The nanobody covered a largely helical surface of a bacterial DUF4298 domain-containing protein, where aromatic and aliphatic side chains lay among acidic and basic ones.

Target sequence: MKVLDKLKLLKEAYSDEVELDRVLGKLLDIVLSQYRLRLERYNEELQKFEARYGMKSDEFYRRFEAGELGDAMDFFEWAGLYELRLDILEKIHRLESAS

Starting nanobody: EVQLVESGGGLVQPGGSLRLSCAASGFTFSDYHMSWVRQAPGKGLEWIGRITTRGRAYYNPSLKSLVTISRDNSKNTLYLQMNSLRAEDTATYYCARVDLDLPGRSYPDGDPLDYWGQGTTVTVSS

At the start, the binder's CDR1 reached target G80, L84 and K91, while CDR2 spanned F64, F76 and the acidic E65, E83 and D87. CDR3 extended from target R38 and Y42 to M73 and E77. All structures were modelled, and each outcome came from comparing predicted interfaces rather than from measurement. Each round altered the baseline, the best design up to that point.

## Round 1

With T52Y and R54D in CDR2 and L102D in CDR3, predicted affinity fell sharply. Binder T52 had hydrogen-bonded to target E83, R54 had formed a salt bridge with D87, and L102 had only grazed R41. The variant could not be placed reliably. An aspartate facing acidic residues may have been repelled, though its effect was not isolated.

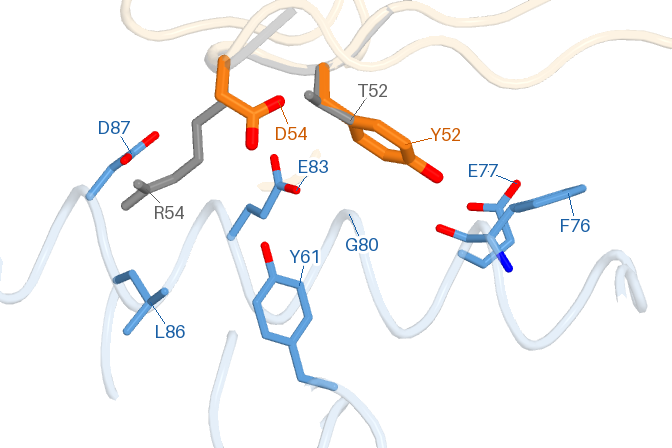
R54D and T52Y, overlaid on the earlier pose near target F76, E83 and D87, with old side chains gray, new ones orange and target residues blue. Only one of the repeated predictions is pictured each time, with dashes for its possible hydrogen bonds; the text follows the consensus of the predictions, so the two can differ.

## Round 2

R50K and R56K in CDR2, together with R105Y in CDR3, lowered predicted affinity. Binder R56 had rested on target F64 and paired with E65. Target E77 had made a backbone hydrogen bond with binder R105 and slight contact with R50. Lysine keeps arginine's charge but lacks its flat guanidinium group; without a dependable pose, the cause stayed uncertain.

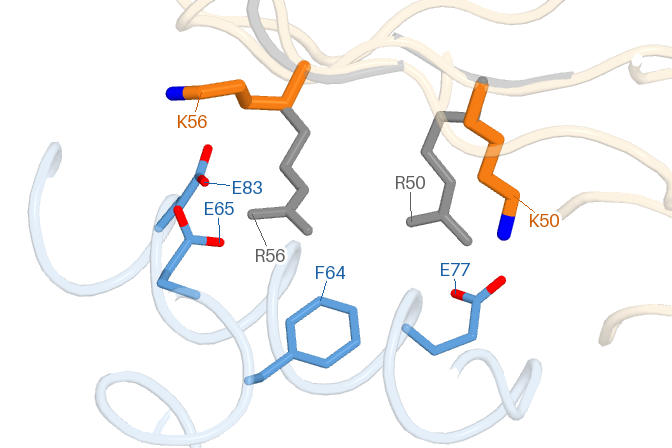
R56K and R50K, overlaid on the earlier pose beside target F64, E65, E77 and E83.

## Round 3

Combining R54G and Y58F in CDR2 with L102W in CDR3 made predicted affinity fall. Glycine removed the side chain that had bridged to target D87 and lain against E83 and L86. Binder position 58, formerly against target F76, lost its hydroxyl, and position 102 gained bulk near R41. No trustworthy pose emerged to distinguish these effects.

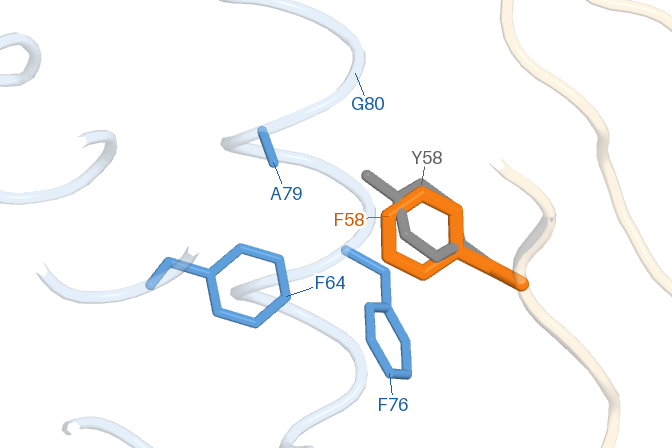
Y58F, superimposed on the earlier pose near target F64, F76, A79 and G80.

## Round 4

The CDR2 substitutions R50N, R54G and R56D brought a steep fall in predicted affinity. Binder R54 and R56 had paired with target D87 and E65, and R50 had brushed E77. Removing these arginines and adding a carboxylate probably left the loop poorly matched to an acidic surface, although the variant's position was unresolved.

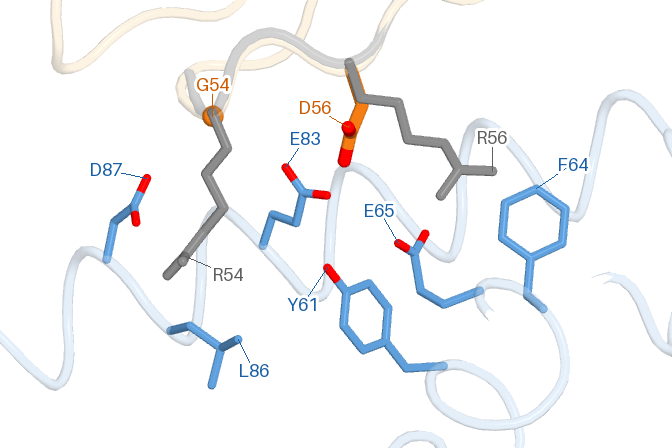
R56D and R54G, overlaid on the earlier pose near target F64, E65, E83 and D87.

## Round 5

Predicted affinity fell with T53D alone. This CDR2 threonine had hydrogen-bonded to target D87. No reliable pose was obtained, but exchanging a hydroxyl donor for a negative charge beside a carboxylate plausibly turned attraction into repulsion.

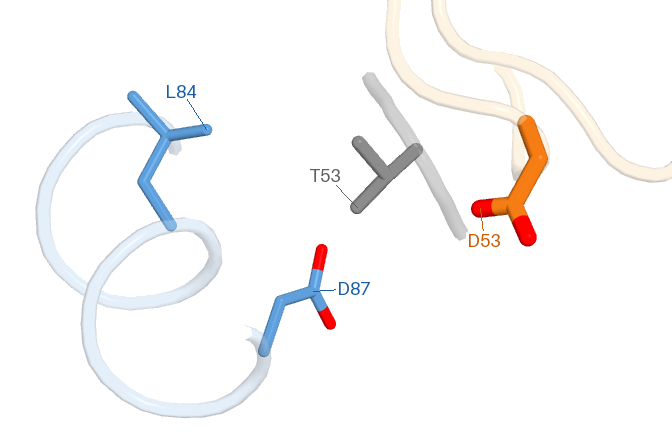
T53D beside target L84 and D87.

## Round 6

Y107F in CDR3 raised predicted affinity greatly, and the variant replaced the starting design as the baseline. Both rings lay against target M73, but binder R105 now gained a salt bridge to target D74, while also approaching the like-charged target R52. Losing the hydroxyl may have suited the nonpolar methionine and let the loop settle differently.

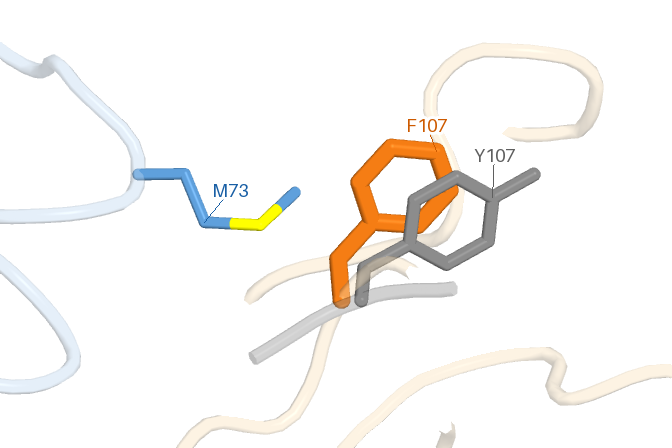
Y107F beside target M73, with the old binder overlaid on the new pose.

## Round 7

After T53L in CDR2, predicted affinity fell. In the new baseline, binder T53 only skimmed target L84 and D87. Leucine made fuller contact with L84, but the distant salt bridge from binder R105 to target D74 disappeared. That loss may have outweighed the added nonpolar contact in this setting.

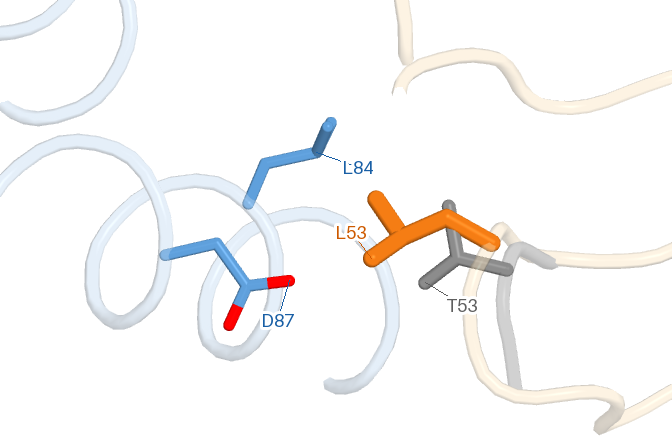
T53L with target L84 and D87.

## Round 8

Y58N in CDR2 sent predicted affinity down sharply. The tyrosine had lain across target M73, F76 and E77, whereas asparagine reached only F76. Binder H33 and T52 gained hydrogen bonds to target G80 and E83, but R105 lost its bridge to D74. A broad ring appeared to cover this patch better than a short amide.

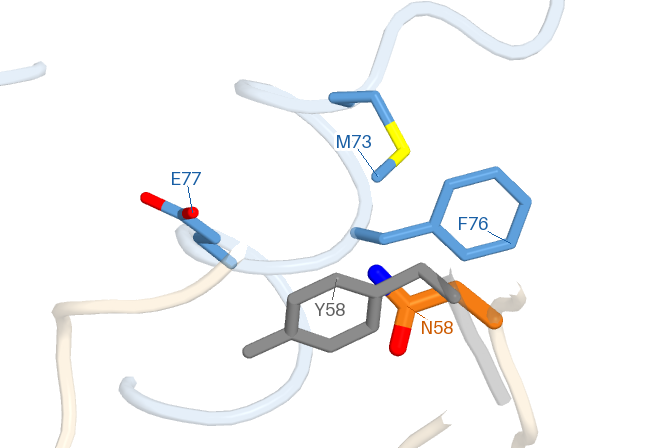
Y58N against target M73, F76 and E77.

## Round 9

A large fall in predicted affinity followed P103E in CDR3. Proline had nestled against target Y42 and L81, while glutamate found no lasting partner. Binder L100 also lost its backbone hydrogen bond to target Y42, and D101 its salt bridge to R38. The proline probably supplied both nonpolar contact and a loop shape that positioned its neighbours.

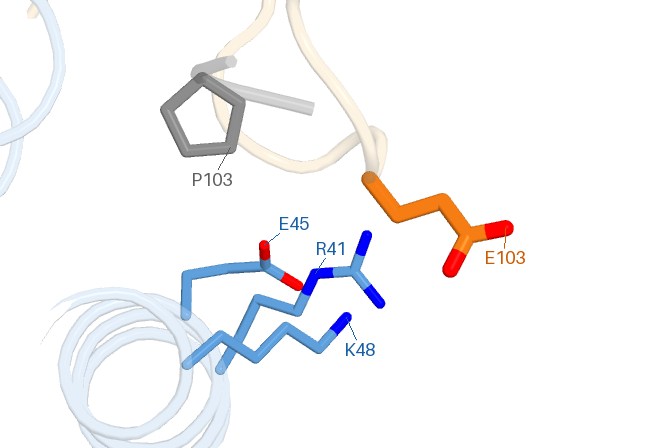
P103E near target R41, E45 and K48, with the old binder overlaid on the new pose.

## Round 10

When T53L and Y58G in CDR2 were joined by D101E in CDR3, predicted affinity fell steeply. Binder E101 kept the bridge to target R38 and added R41 and Y42 as partners, and L53 met E83. However, G58 retained only a trace of contact with target F76, the binder shifted, and its H33 no longer lay against G80 and L84. Removal of the Y58 ring was a likely contributor, given round 8.

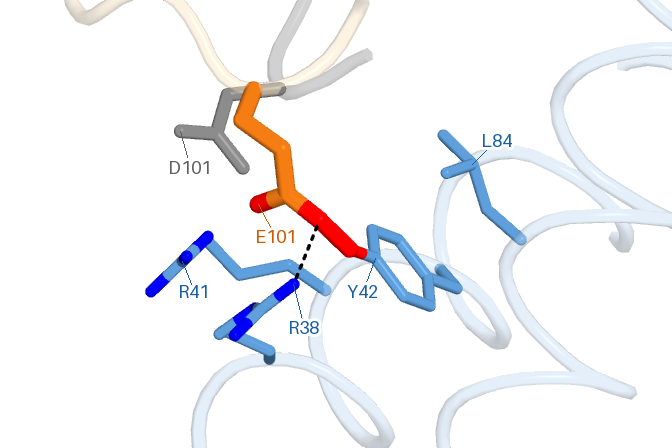
D101E near target R38, R41, Y42 and L84, with the old binder superimposed on the new pose.

## Round 11

D31S, R56F and D101E, one in each CDR, caused a large drop in predicted affinity. All the original side chains had formed salt bridges: binder D31 with target K91, R56 with E65 and E83, and D101 with R38. Only the glutamate preserved a charge. The variant had no credible pose, so its contacts could not be judged.

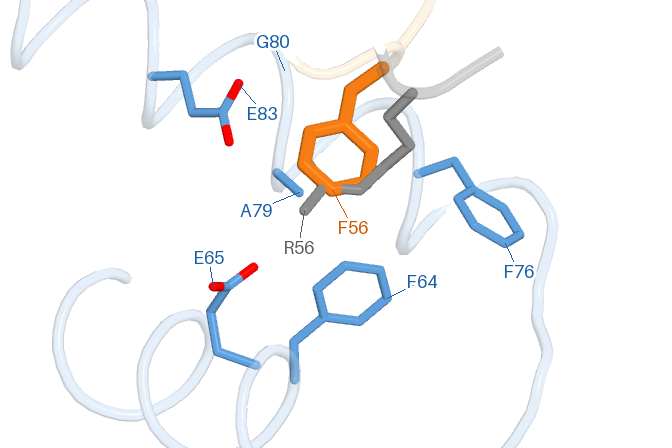
R56F among target F64, E65, F76 and E83.

## Round 12

Predicted affinity declined with Y58F in CDR2 and F107Y and P112D in CDR3. Binder F58 kept the tyrosine's contacts with target M73, F76 and E77, and position 112 had no persistent contact in either form. The restored Y107 left target M73 and only brushed E77. This reversal of round 6 was the likeliest cause, though it was not separated from the others here.

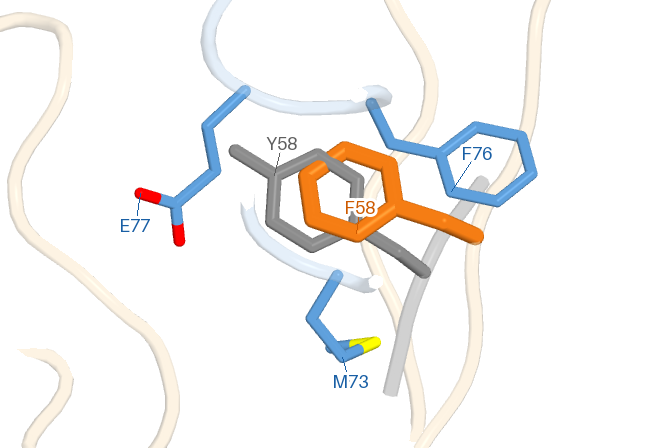
Y58F against target M73, F76 and E77.

## Round 13

On its own, D31T in CDR1 made predicted affinity fall sharply. The aspartate had formed a salt bridge with target K91, which neutral threonine could not reproduce, and the variant was not placed with confidence. The result suggested that this charge pair mattered, and that D31S had contributed to the fall in round 11.

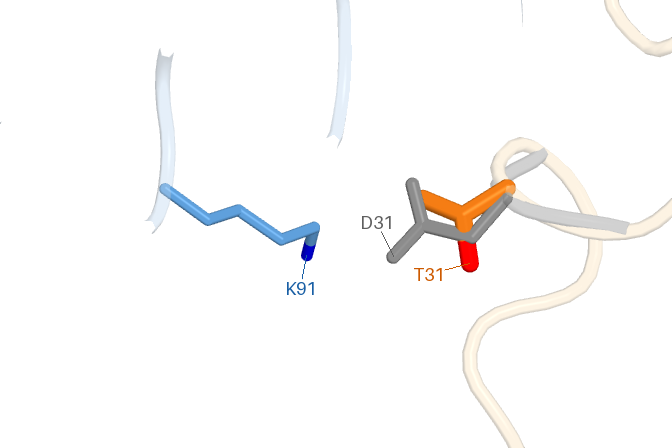
D31T, overlaid on the earlier pose beside target K91.

## Round 14

The CDR3 substitutions L100E, P103A and F107Y lowered predicted affinity greatly. Binder E100 gained a salt bridge to target R38 but lacked leucine's contact with L84 and backbone hydrogen bond to Y42. Alanine scarcely reached the proline's partners, target Y42 and L81, and binder Y107 lost hold of M73. The bridge from binder R105 to target D74 also went. A new charge pair apparently could not repay these combined losses.

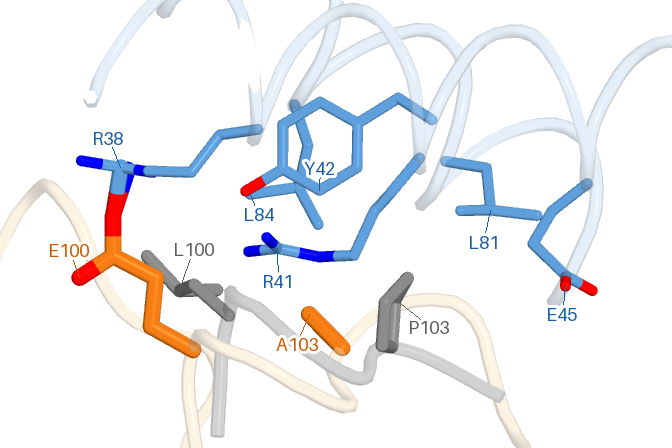
L100E and P103A near target R38, Y42, L81 and L84.

## Round 15

With L100V in CDR3, predicted affinity dropped steeply. Leucine had pressed against target R38 and L84 and made a backbone hydrogen bond to Y42; valine merely grazed Y42. Salt bridges from binder D101 and R105 to target R38 and D74 vanished too. The shorter, beta-branched side chain probably lacked the reach to seat the loop.

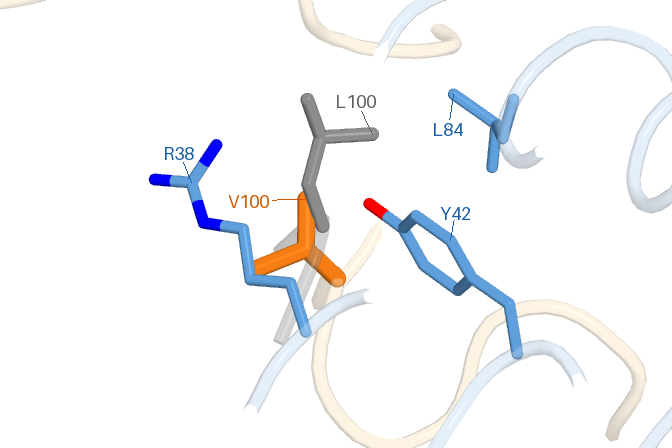
L100V beside target R38, Y42 and L84.

## Round 16

R56H and Y58I in CDR2, with R105L in CDR3, produced a fall in predicted affinity. Histidine stayed on target F64 but replaced the salt bridges to E65 and E83 with a hydrogen bond to E65. Isoleucine retained target M73 and F76 but not E77, and leucine gave up the bridges to D74 and E77. Binder R50 picked up target E77, seemingly too little to compensate.

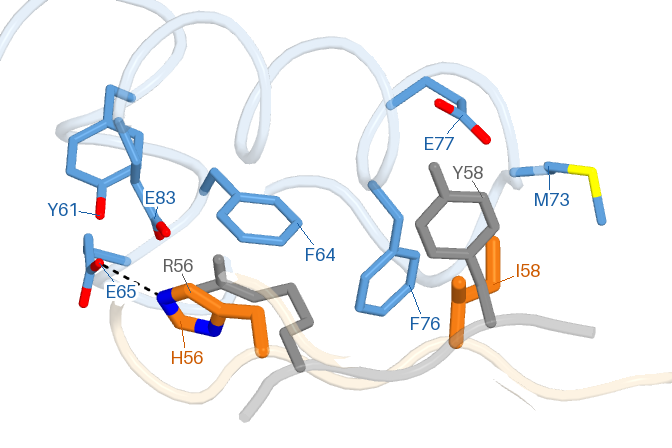
R56H and Y58I near target F64, E65, M73, F76 and E77.

## Round 17

Predicted affinity fell markedly, far below the baseline, with T52Y in CDR2. Threonine had lightly touched target G80 and E83, whereas tyrosine lay against F76 and G80 and hydrogen-bonded to the F76 backbone. Meanwhile binder R56, Y58 and framework P61 lost their packing against target F76, E77 and M73, respectively. The larger ring may have made room by displacing its neighbours.

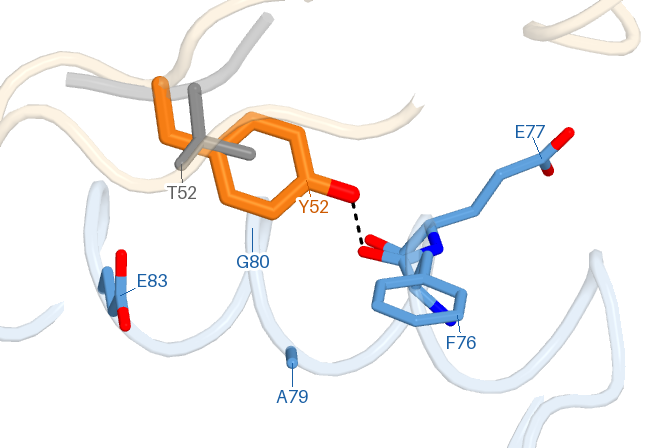
T52Y among target F76, E77, G80 and E83.

## Round 18

With T53L and R56F in CDR2 and D101E in CDR3, predicted affinity rose, and the variant became the baseline. Binder L53 fitted against target E83, L84 and D87 more fully than threonine had, with a backbone hydrogen bond to E83. F56 surrendered arginine's salt bridges but lay against target F64 and E65, and E101 kept the bridge to R38.

Elsewhere, binder H33 gained a hydrogen bond to the target G80 backbone and R50 met F76, while R54 lost its bridge to D87. Each substitution had appeared in a losing variant, and T53L had lost alone, so the benefit seemed to depend on the combination.

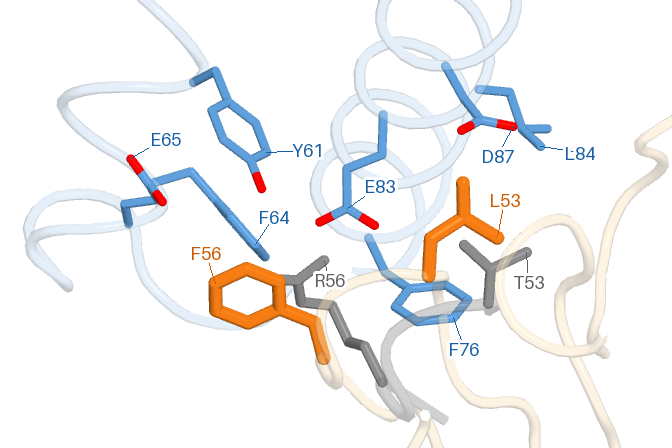
R56F and T53L near target F64, E65, E83, L84 and D87.

## The resulting design

The best design came from round 18 and carried T53L, R56F, D101E and Y107F. Its predicted affinity was far above that of the start, and its interface was modelled with moderate confidence.

Final sequence: EVQLVESGGGLVQPGGSLRLSCAASGFTFSDYHMSWVRQAPGKGLEWIGRITLRGFAYYNPSLKSLVTISRDNSKNTLYLQMNSLRAEDTATYYCARVDLELPGRSFPDGDPLDYWGQGTTVTVSS

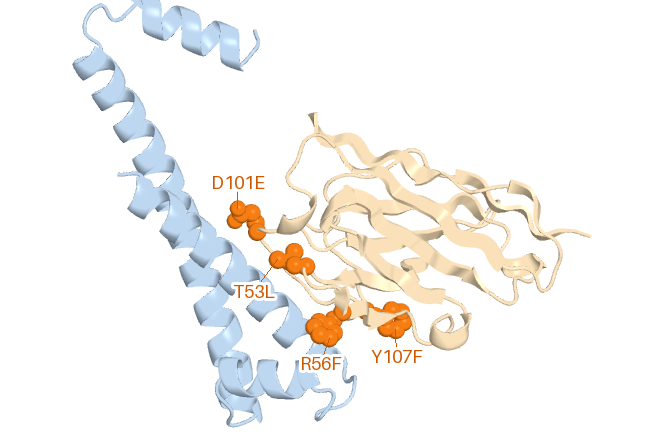
The final complex, with the target pale blue, the binder pale orange and the substituted side chains as orange spheres.

## What the predictions favored

In CDR3, the predictions favored phenylalanine at binder position 107, the only substitution to raise predicted affinity alone. It met target M73 when introduced, although that contact was not evident in the final model. Leucine at 100 and proline at 103 were preferred near target Y42 and L84. In CDR2, the preferred pattern was a small residue at 52 and an aromatic ring at 58 over target M73 and F76. Leucine at 53 and phenylalanine at 56 were favored only in combination with each other and with glutamate at 101.

Around these contacts, the favored design matched charges: binder D31 with target K91, E101 with R38, R54 with E65, R105 with D74 and E77, and framework K64 with D71. The predictions argued against neutralizing binder position 31, placing aspartate in CDR2 opposite the acidic surface, putting a bulky ring at 52, shortening 58 or 100, or replacing the proline at 103 with glutamate.